Q: The target is the gammaproteobacterial UPF0250 protein M5M_07085: MSNQEPPKIEFPCENYPVKIMGDAGDELHALVVEVMERHVDGFHTGLISVRDSSKGRFQSLTVMITATGEDQLQAIFQDLKKNPVVRMVL

The starting binder is an antibody Fv, numbered sequentially along each chain: VH: EVQLVQSGAEVKKPGSSVKVSCKASGYTFSDYDLSWVRQAPGQGLEWMGEINIEAGKTYYAQKFQGRVTITADESTSTAYMELSSLRSEDTAVYYCARLGEWLPWYFAYWGQGTLVTVSS VL: NFMLTQPHSVSESPGKTVTISCTRSSGSIDKDYVQWYQQRPGSAPTTVIYRASYRSSGVPDRFSGSIDSSSNSASLTISGLKTEDEADYYCQSIDTDTLDYVFGGGTKLTVL

Predicted starting complex, target first:
């Protein structure tokens, strides 16, 4: 089977955007704070930017991080996707 | 090594249903979403929906809402896509696909595809 | 509810350069969420470009991607064309209002 190898990123990768899209509300924001505090050195809530969907049902939260490695990004992705409030992590 | 192995080709009559399976191996099944993407002959790729296995949630493209059901069985590491009320336009190769481990916005792994032919 | 429009087919001789466009019909194209896939006959697609301009591992540097904000489009450029580049190419993005994955209609590249 010719499944593709993952793309290569040089680490540390500064200004890496993590975008989290999910149900609008405080639960999404709280989850993102909890996960980023666990995995991202120097995180603070000022690093989050928020955009609502056109109908306000969903929110997109973007956190600019310095990505330190594949294991960190994978852990962030898995922790976010465990909670059903999260629809998509980009 | 991640593998997605799909069930074999099917020939169906209009109005019936088809259920395609996708058996995953080489990773922890519940850690990653699985999507279904189809491709009609000579046509482009079309995302149908996905299941977040860990959270137990499914999401469907608007075009397929009401006709597609995506499920997963964690005990067998197998996902299923069922498409009902089949029409000739549903003749396509159906793929399951999984996102990358730490780049979760592109489809890194694909099954081999399952041809479903809908004919009278 | 946007579409991604690609030319149906392109052809060019070995050694030459082709550019395949991918135009978003509504809303601004977002470079962070544009991927390009290559699909050979009888095979599943593989990613060649992610985030508009980054090559996947193992993809030759003659493949490149770019964004043109003024035309609201992404482009895949393949220089030094080889016969093995003959394939279908799809762009893909994400509709942030519906959270759907959206594929372009695909472009058949013929190398003659």
């Amino acid at each position: 089977m010719s499944n593709q190898e993952p793309p290569k990123i040089e680490f540390p990768c500064e200004n890496y955007p993590v975008k989290i899209m999910g149900d609008a509300g405080d639960e999404l924001h709280a989850l993102v704070v909890e996960v980023m505090e666990r995995h991202v050195d120097g995180f603070h809530t000022g690093l989050i930017s928020v955009r609502d969907s056109s109908k306000g049902r969903f929110q997109s939260l973007t956190v600019m991080i310095t990505a330190t490695g594949e294991d960190q990004l994978q852990a962030i992705f898995q922790d976010l996707k465990k909670n059903p409030v999260v629809r998509m992590v980009l | 090594e991640v593998q997605l192995v799909q069930s074999g080709a099917e020939v169906k009559k209009p109005g019936s249903s088809v259920k395609v399976s996708c058996k995953a191996s080489g990773y922890t099944f519940s850690d990653y979403d699985l999507s279904w993407v189809r491709q009609a002959p000579g046509q482009g790729l079309e995302w149908m929906g996905e299941i977040n296995i860990e959270a137990g949630k499914t999401y469907y493209a608007q075009k397929f809402q009401g006709r597609v059901t995506i499920t997963a069985d964690e005990s067998t590491s197998t996902a299923y896509m069922e498409l009902s009320s089949l029409r000739s336009e549903d003749t396509a190769v159906y793929y399951c696909a999984r996102l990358g481990e730490w780049l979760p916005w592109y489809f890194a792994y694909w099954g081999q595809g399952t041809l479903v032919t809908v004919s009278s | 509810n946007f579409m991604l429009t690609q030319p149906h087919s392109v052809s060019e001789s070995p050694g030459k350069t082709v550019t395949i466009s991918c135009t978003r019909s509504s809303g601004s194209i977002d470079k962070d969420y544009v991927q390009w896939y290559q699909q050979r006959p009888g095979s599943a697609p593989t990613t060649v470009i992610y985030r508009a301009s980054y090559r996947s591992s193992g993809v030759p540097d003659r493949f490149s991607g770019s964004i043109d904000s003024s035309s609201n489009s992404a482009s895949l450029t393949i220089s030094g064309l080889k016969t093995e580049d003959e394939a279908d190419y799809y762009c893909q993005s994400i509709d942030t209002d519906t959270l759907d994955y959206v594929f372009g209609g695909g472009t058949k590249l013929t190398v003659l």

Where do they meet?

A: Every structure and binding effect here is computed, and none is measured. The heavy chain meets the target's helical stretch from Glu70 to Lys82, while the light chain covers strands carrying target Lys19, Met21, Met88 and Leu90. Both reach the target's N-terminal loop. Each variant is compared with the template, meaning the best design so far.

Q: Quick check on glutamate in place of light Asp30, with tryptophan in place of light Tyr33: gain, loss, or wash?

A: A predicted loss, so the start remains the template. Light Tyr33 hydrogen-bonds to target Lys19 and rests against it and target Leu90, whereas light Asp30 only grazes that lysine. Tryptophan is bulkier and lacks the hydroxyl, which may matter, but the variant cannot be placed reliably and neither replacement is isolated.

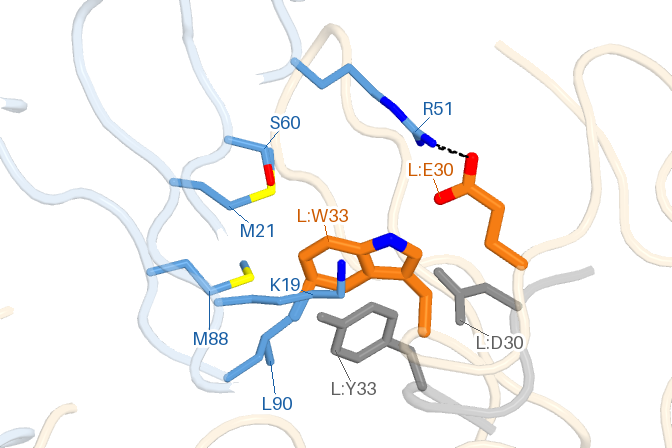
Tryptophan in place of light Tyr33 and glutamate in place of light Asp30, near target Lys19 and Leu90, with old side chains gray, new ones orange and target residues blue. These views use one predicted model apiece and draw its polar contacts as dashes; the text follows the consensus of the predictions, so the two can differ.

Q: Suppose tyrosine stands in place of heavy Glu101. Does that make a poorer binder?

A: No, it is predicted to be about as good, and the template stays. Tyrosine keeps glutamate's contact with target Gln74 and adds target Pro6. However, heavy Trp102 loses that proline, heavy Tyr32 loses target Phe77, and heavy Trp105 loses target Tyr16, so the changes may cancel.

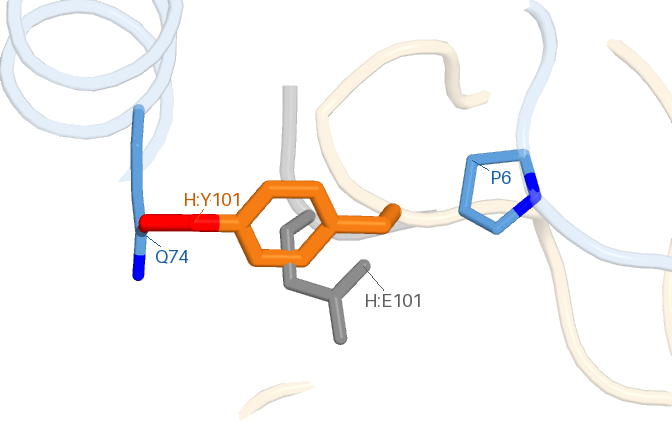
Tyrosine in place of heavy Glu101, with target Pro6 and Gln74.

Q: How does binding shift, if at all, with tyrosine in place of heavy Trp105 and phenylalanine in place of light Ile94?

A: Predicted binding shifts upward, and both enter the template. Heavy Tyr105 keeps target Leu90 but gives up tryptophan's packing against target Tyr16. Light Phe94 touches target Met88 and Leu90, just as isoleucine does. The pair may fit this hydrophobic patch more snugly, though the contacts alone do not explain the gain.

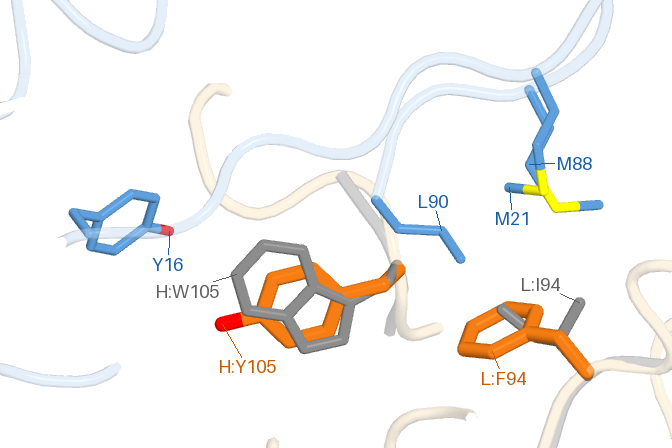
Phenylalanine in place of light Ile94 and tyrosine in place of heavy Trp105, with target Tyr16, Met88 and Leu90.

Q: Is phenylalanine in place of heavy Tyr59, with tyrosine in place of heavy Leu103, affinity-enhancing, affinity-reducing, or neutral?

A: Affinity-reducing, as modelled, so neither is kept. Either ring at heavy position 59 lies against target Arg87. Heavy Leu103 nestles among target Pro7, Ile9 and Tyr16, but tyrosine meets target Leu90 instead. The binder shifts, gaining a salt bridge from heavy Lys57 to target Asp23 while losing the one from heavy Glu50 to target Arg87.

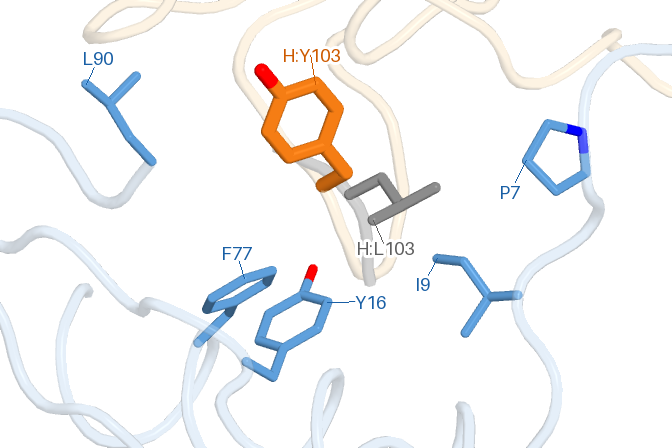
Tyrosine in place of heavy Leu103, with target Pro7, Ile9, Tyr16 and Leu90.

Q: Does phenylalanine in place of heavy Leu103, on its own, push affinity up or down?

A: Down, by prediction, so leucine stays. This ring also moves to target Leu90, the pose changes, and heavy Trp102 loses target Pro6 and Gln74. Hydrophobicity alone seems insufficient here; an aromatic ring probably fits leucine's space poorly.

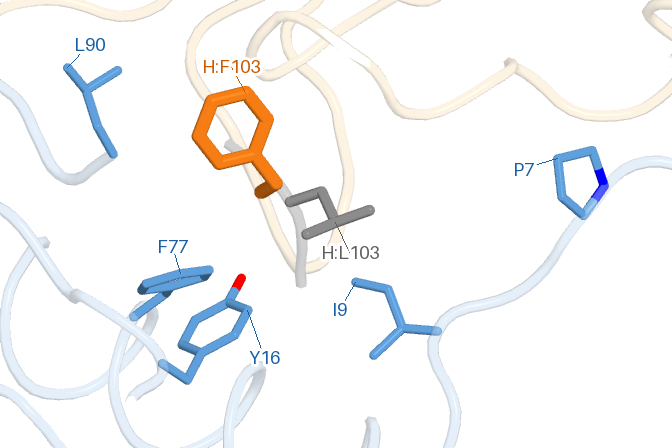
Phenylalanine in place of heavy Leu103, with target Pro7, Ile9, Tyr16 and Leu90.

Q: And aspartate in place of heavy Leu103: gain, loss, or wash?

A: A large predicted loss, and the template is unchanged. No dependable pose emerges, but a short, charged side chain is presumably a poor match for the largely nonpolar surface of target Pro7, Ile9 and Tyr16.

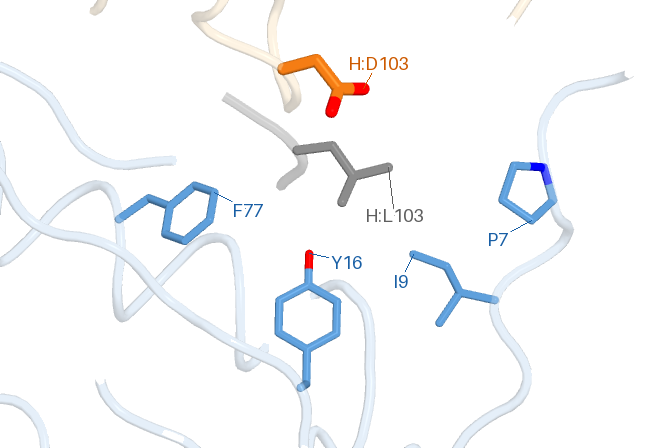
Aspartate in place of heavy Leu103, with target Pro7, Ile9 and Tyr16.

Q: Suppose there is glutamate in place of heavy Trp102. Is the binder poorer?

A: Yes, it is expected to be, so tryptophan stays. Its broad ring spans target Pro6 and Ile9 in the loop and Glu70, Leu73 and Gln74 in the helix. Glutamate gives up that packing and sits near target Glu70 in a shifted pose. Lost nonpolar contact and charge repulsion probably both contribute.

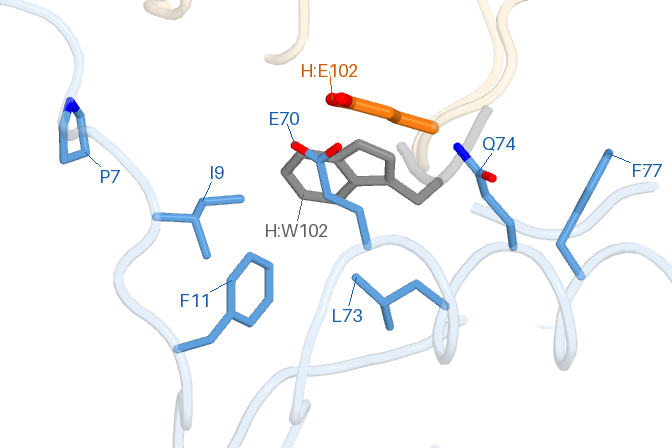
Glutamate in place of heavy Trp102, with target Ile9, Glu70, Leu73 and Gln74.

Q: Can you tell me how binding shifts with tyrosine in place of light Asp97 and phenylalanine in place of light Leu99?

A: Computed binding shifts downward, and both are left behind. Light Asp97 hydrogen-bonds to target Ser54, while light Leu99 fits against target Met21, Phe58 and Arg87. Larger rings might crowd this part of the interface, but the new arrangement is too uncertain to tell.

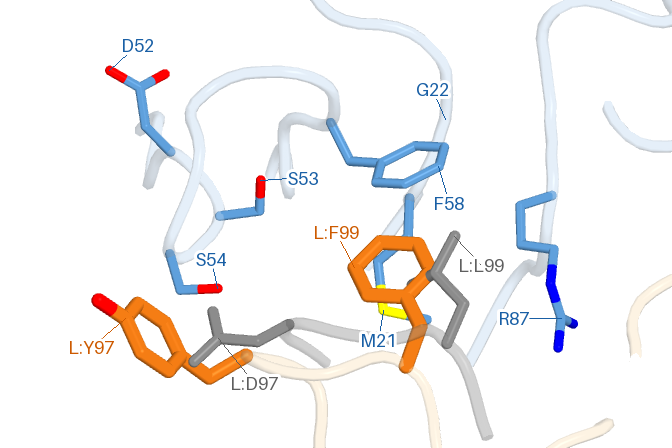
Phenylalanine in place of light Leu99 and tyrosine in place of light Asp97, with target Met21, Ser54, Phe58 and Arg87.

Q: How would you classify tryptophan in place of heavy Asn52 together with leucine in place of light Arg51?

A: Strongly affinity-reducing in the prediction, so the template holds. Heavy Asn52 hydrogen-bonds to the backbone of target Lys81, and light Arg51 lies along target Tyr16 and Pro17. Both polar residues become more hydrophobic, but with no trustworthy pose for the pair, the cause remains open.

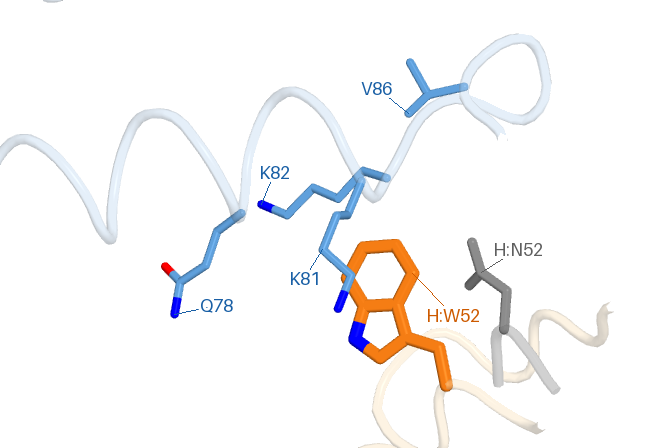
Tryptophan in place of heavy Asn52, with target Gln78, Lys81 and Lys82.

Q: What is your view of asparagine in place of heavy Tyr109 plus aspartate in place of light Tyr50: affinity up or down?

A: Down, as computed, and both tyrosines stay. They touch the target's N-terminal loop, heavy Tyr109 at Asn3 and light Tyr50, a framework residue, at Pro7. Small polar groups plausibly support that loop less well than rings do, although the variant's placement is unresolved.

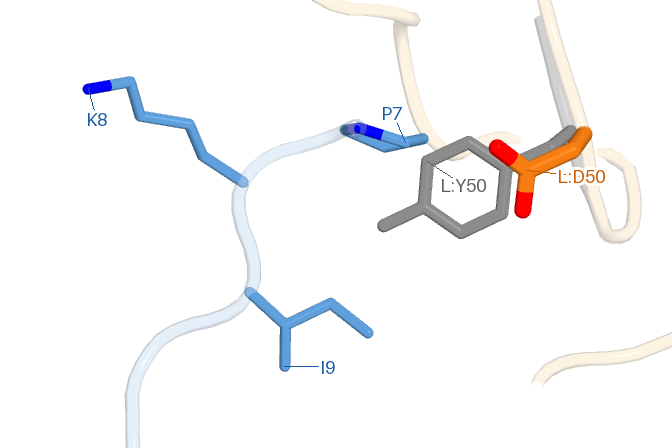
Aspartate in place of light Tyr50, overlaid on the earlier design's pose, with target Pro7, Lys8 and Ile9.

Q: Leucine in place of light Ser56, with tyrosine in place of light Ser57: gain, loss, or wash?

A: A large predicted gain, and both join the template. In the light chain's second binding loop, Ser56 only skims target Gln4 and Pro7, and Ser57 touches target Lys8. Leucine now packs against target Gln4, and tyrosine reaches target Glu5 as well as Lys8. Larger side chains may give the target's loop more surface to rest on, though the credit belongs to the pair. Elsewhere, light Asp32 gains a salt bridge to target Arg51, while heavy Lys57 loses target Pro84.

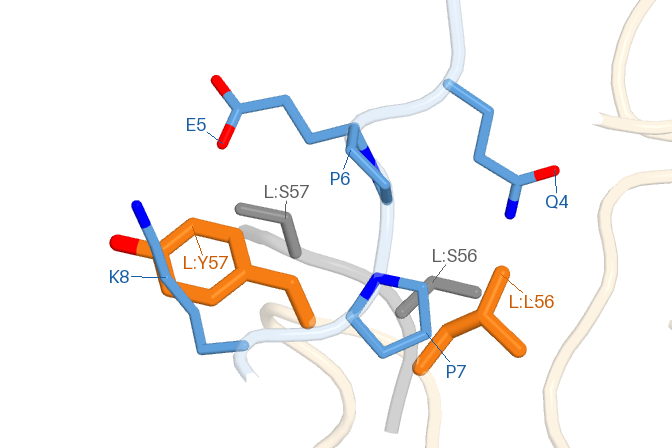
Tyrosine in place of light Ser57 and leucine in place of light Ser56, with target Gln4, Glu5 and Lys8.

Q: Suppose we have valine in place of heavy Tyr106 and asparagine in place of light Tyr33. Is that a poorer binder?

A: Yes, a much poorer one by prediction, so neither carries forward. Light Tyr33 leans on target Lys19 and Leu90, whereas asparagine scarcely reaches the leucine. Heavy Tyr106 just brushes target Pro6 and Pro7, and valine makes no lasting contact. The pose also moves, and heavy Tyr105 loses a hydrogen bond to target Tyr16. Either missing ring could contribute.

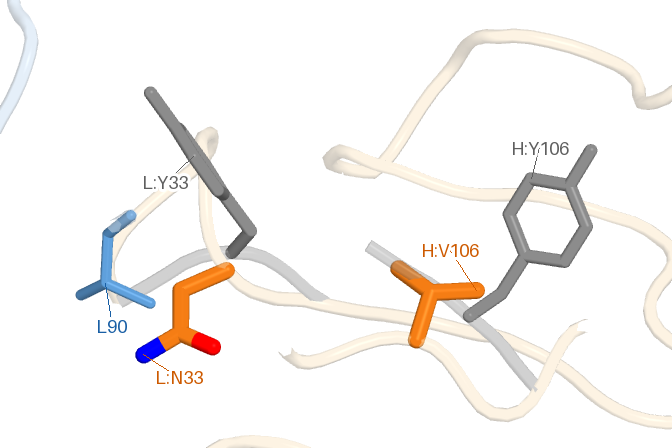
Asparagine in place of light Tyr33 and valine in place of heavy Tyr106, with target Leu90 and the old binder overlaid on the new pose.

Q: Does binding shift with histidine in place of heavy Gly100?

A: It shifts upward in the model, and histidine enters the template. Glycine has no stable contact with the target, while the new ring meets target Pro6. That added packing plausibly explains the gain. Heavy Lys57 also regains target Pro84, although the light chain loses some contacts, including the salt bridge from its Asp32 to target Arg51.

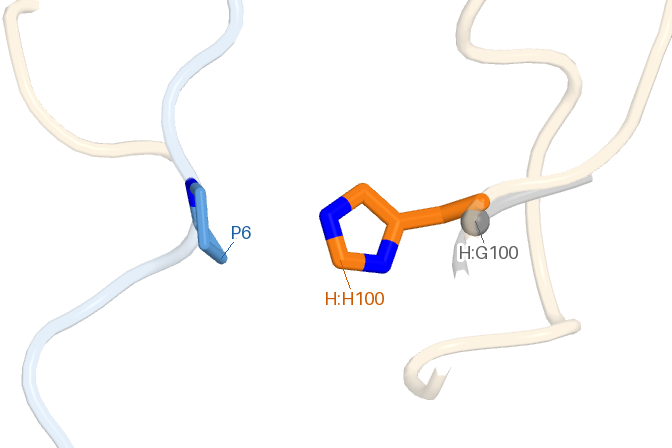
Histidine in place of heavy Gly100, with target Pro6.

Q: Classify glycine in place of light Tyr101: enhancing, reducing, or neutral?

A: Predicted to be affinity-reducing, so tyrosine stays. Its ring lies against target Met88, and glycine has no side chain to take over. The loss may unsettle a wider area, since heavy Asn52 loses its hydrogen bond to target Lys81 and heavy Glu54 leaves target Lys82.

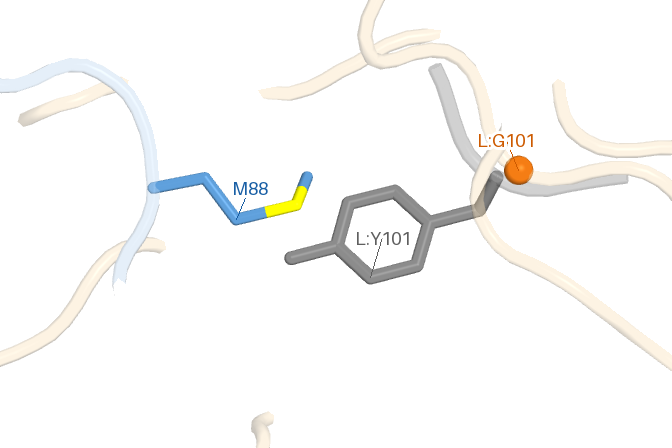
Glycine in place of light Tyr101, with target Met88.

Q: Which way does isoleucine in place of heavy Leu103 push affinity?

A: Down, according to the prediction, and leucine remains. In this template leucine sits against target Pro7, while isoleucine makes only glancing contact with target Pro6. New packing elsewhere, including heavy Pro104 on target Val89, apparently does not compensate. Isoleucine is the same size but branches nearer the backbone, again suggesting that shape matters here.

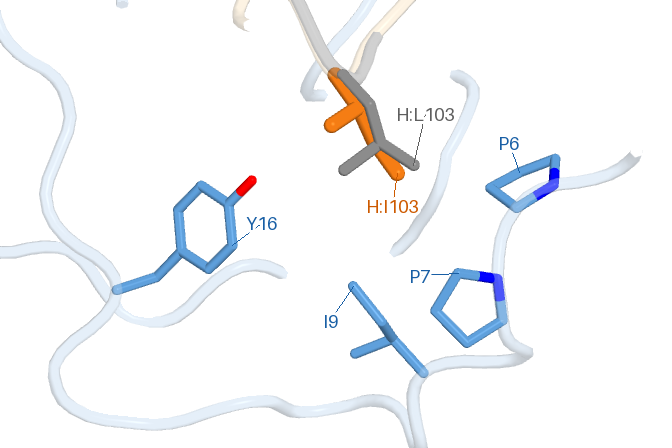
Isoleucine in place of heavy Leu103, with target Pro6, Pro7, Ile9 and Tyr16.

Q: Tyrosine in place of heavy Glu101, with leucine in place of light Tyr33: gain, loss, or wash?

A: A large computed loss, and neither is kept. Heavy position 101 still touches target Gln74. Light Leu33 keeps target Leu90 but loses target Lys19, and heavy Trp102 loses target Pro6. The heavy replacement alone is about neutral on an earlier template, so suspicion falls on losing light Tyr33, without proof.

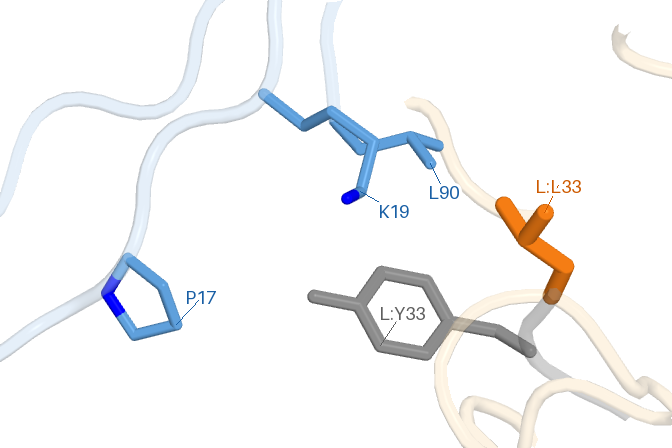
Leucine in place of light Tyr33, with target Pro17, Lys19 and Leu90.

Q: Which design is best overall?

A: This one, predicted to bind far better than the start: VH: EVQLVQSGAEVKKPGSSVKVSCKASGYTFSDYDLSWVRQAPGQGLEWMGEINIEAGKTYYAQKFQGRVTITADESTSTAYMELSSLRSEDTAVYYCARLHEWLPYYFAYWGQGTLVTVSS VL: NFMLTQPHSVSESPGKTVTISCTRSSGSIDKDYVQWYQQRPGSAPTTVIYRASYRLYGVPDRFSGSIDSSSNSASLTISGLKTEDEADYYCQSFDTDTLDYVFGGGTKLTVL

Its heavy chain has histidine in place of Gly100 and tyrosine in place of Trp105. Its light chain has leucine in place of Ser56, tyrosine in place of Ser57 and phenylalanine in place of Ile94.

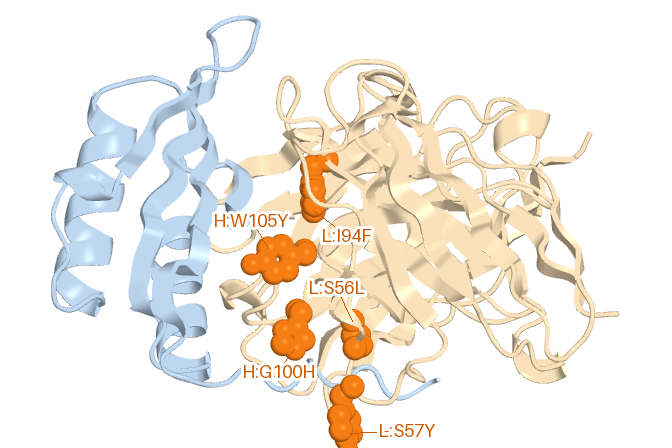
The whole final complex, with the target pale blue, the binder pale orange and side chains that differ from the start as orange spheres.

Q: What does this target want from a binder?

A: The predictions favor well-fitted packing along its N-terminal loop: heavy His100 at target Pro6, heavy Leu103 and light Tyr50 at target Pro7, and the light Leu56 and Tyr57 pair at target Gln4 and Glu5. Heavy Trp102 supplies a broad ring linking that loop to the helix.

Around target Met88 and Leu90, they favor aromatics at light positions 33, 94 and 101 and heavy position 105, though only light Tyr101 is tested alone. The best design also keeps polar partners for target Lys81 in heavy Asp33 and Asn52, and for target Ser54 in light Asp97.

They disfavor a negative charge at heavy position 102, beside target Glu70; aromatic rings, aspartate or even isoleucine at heavy position 103; and removing the side chain of light Tyr101. Every variant that replaces light Tyr33 is also predicted to bind worse, although each carries a second replacement.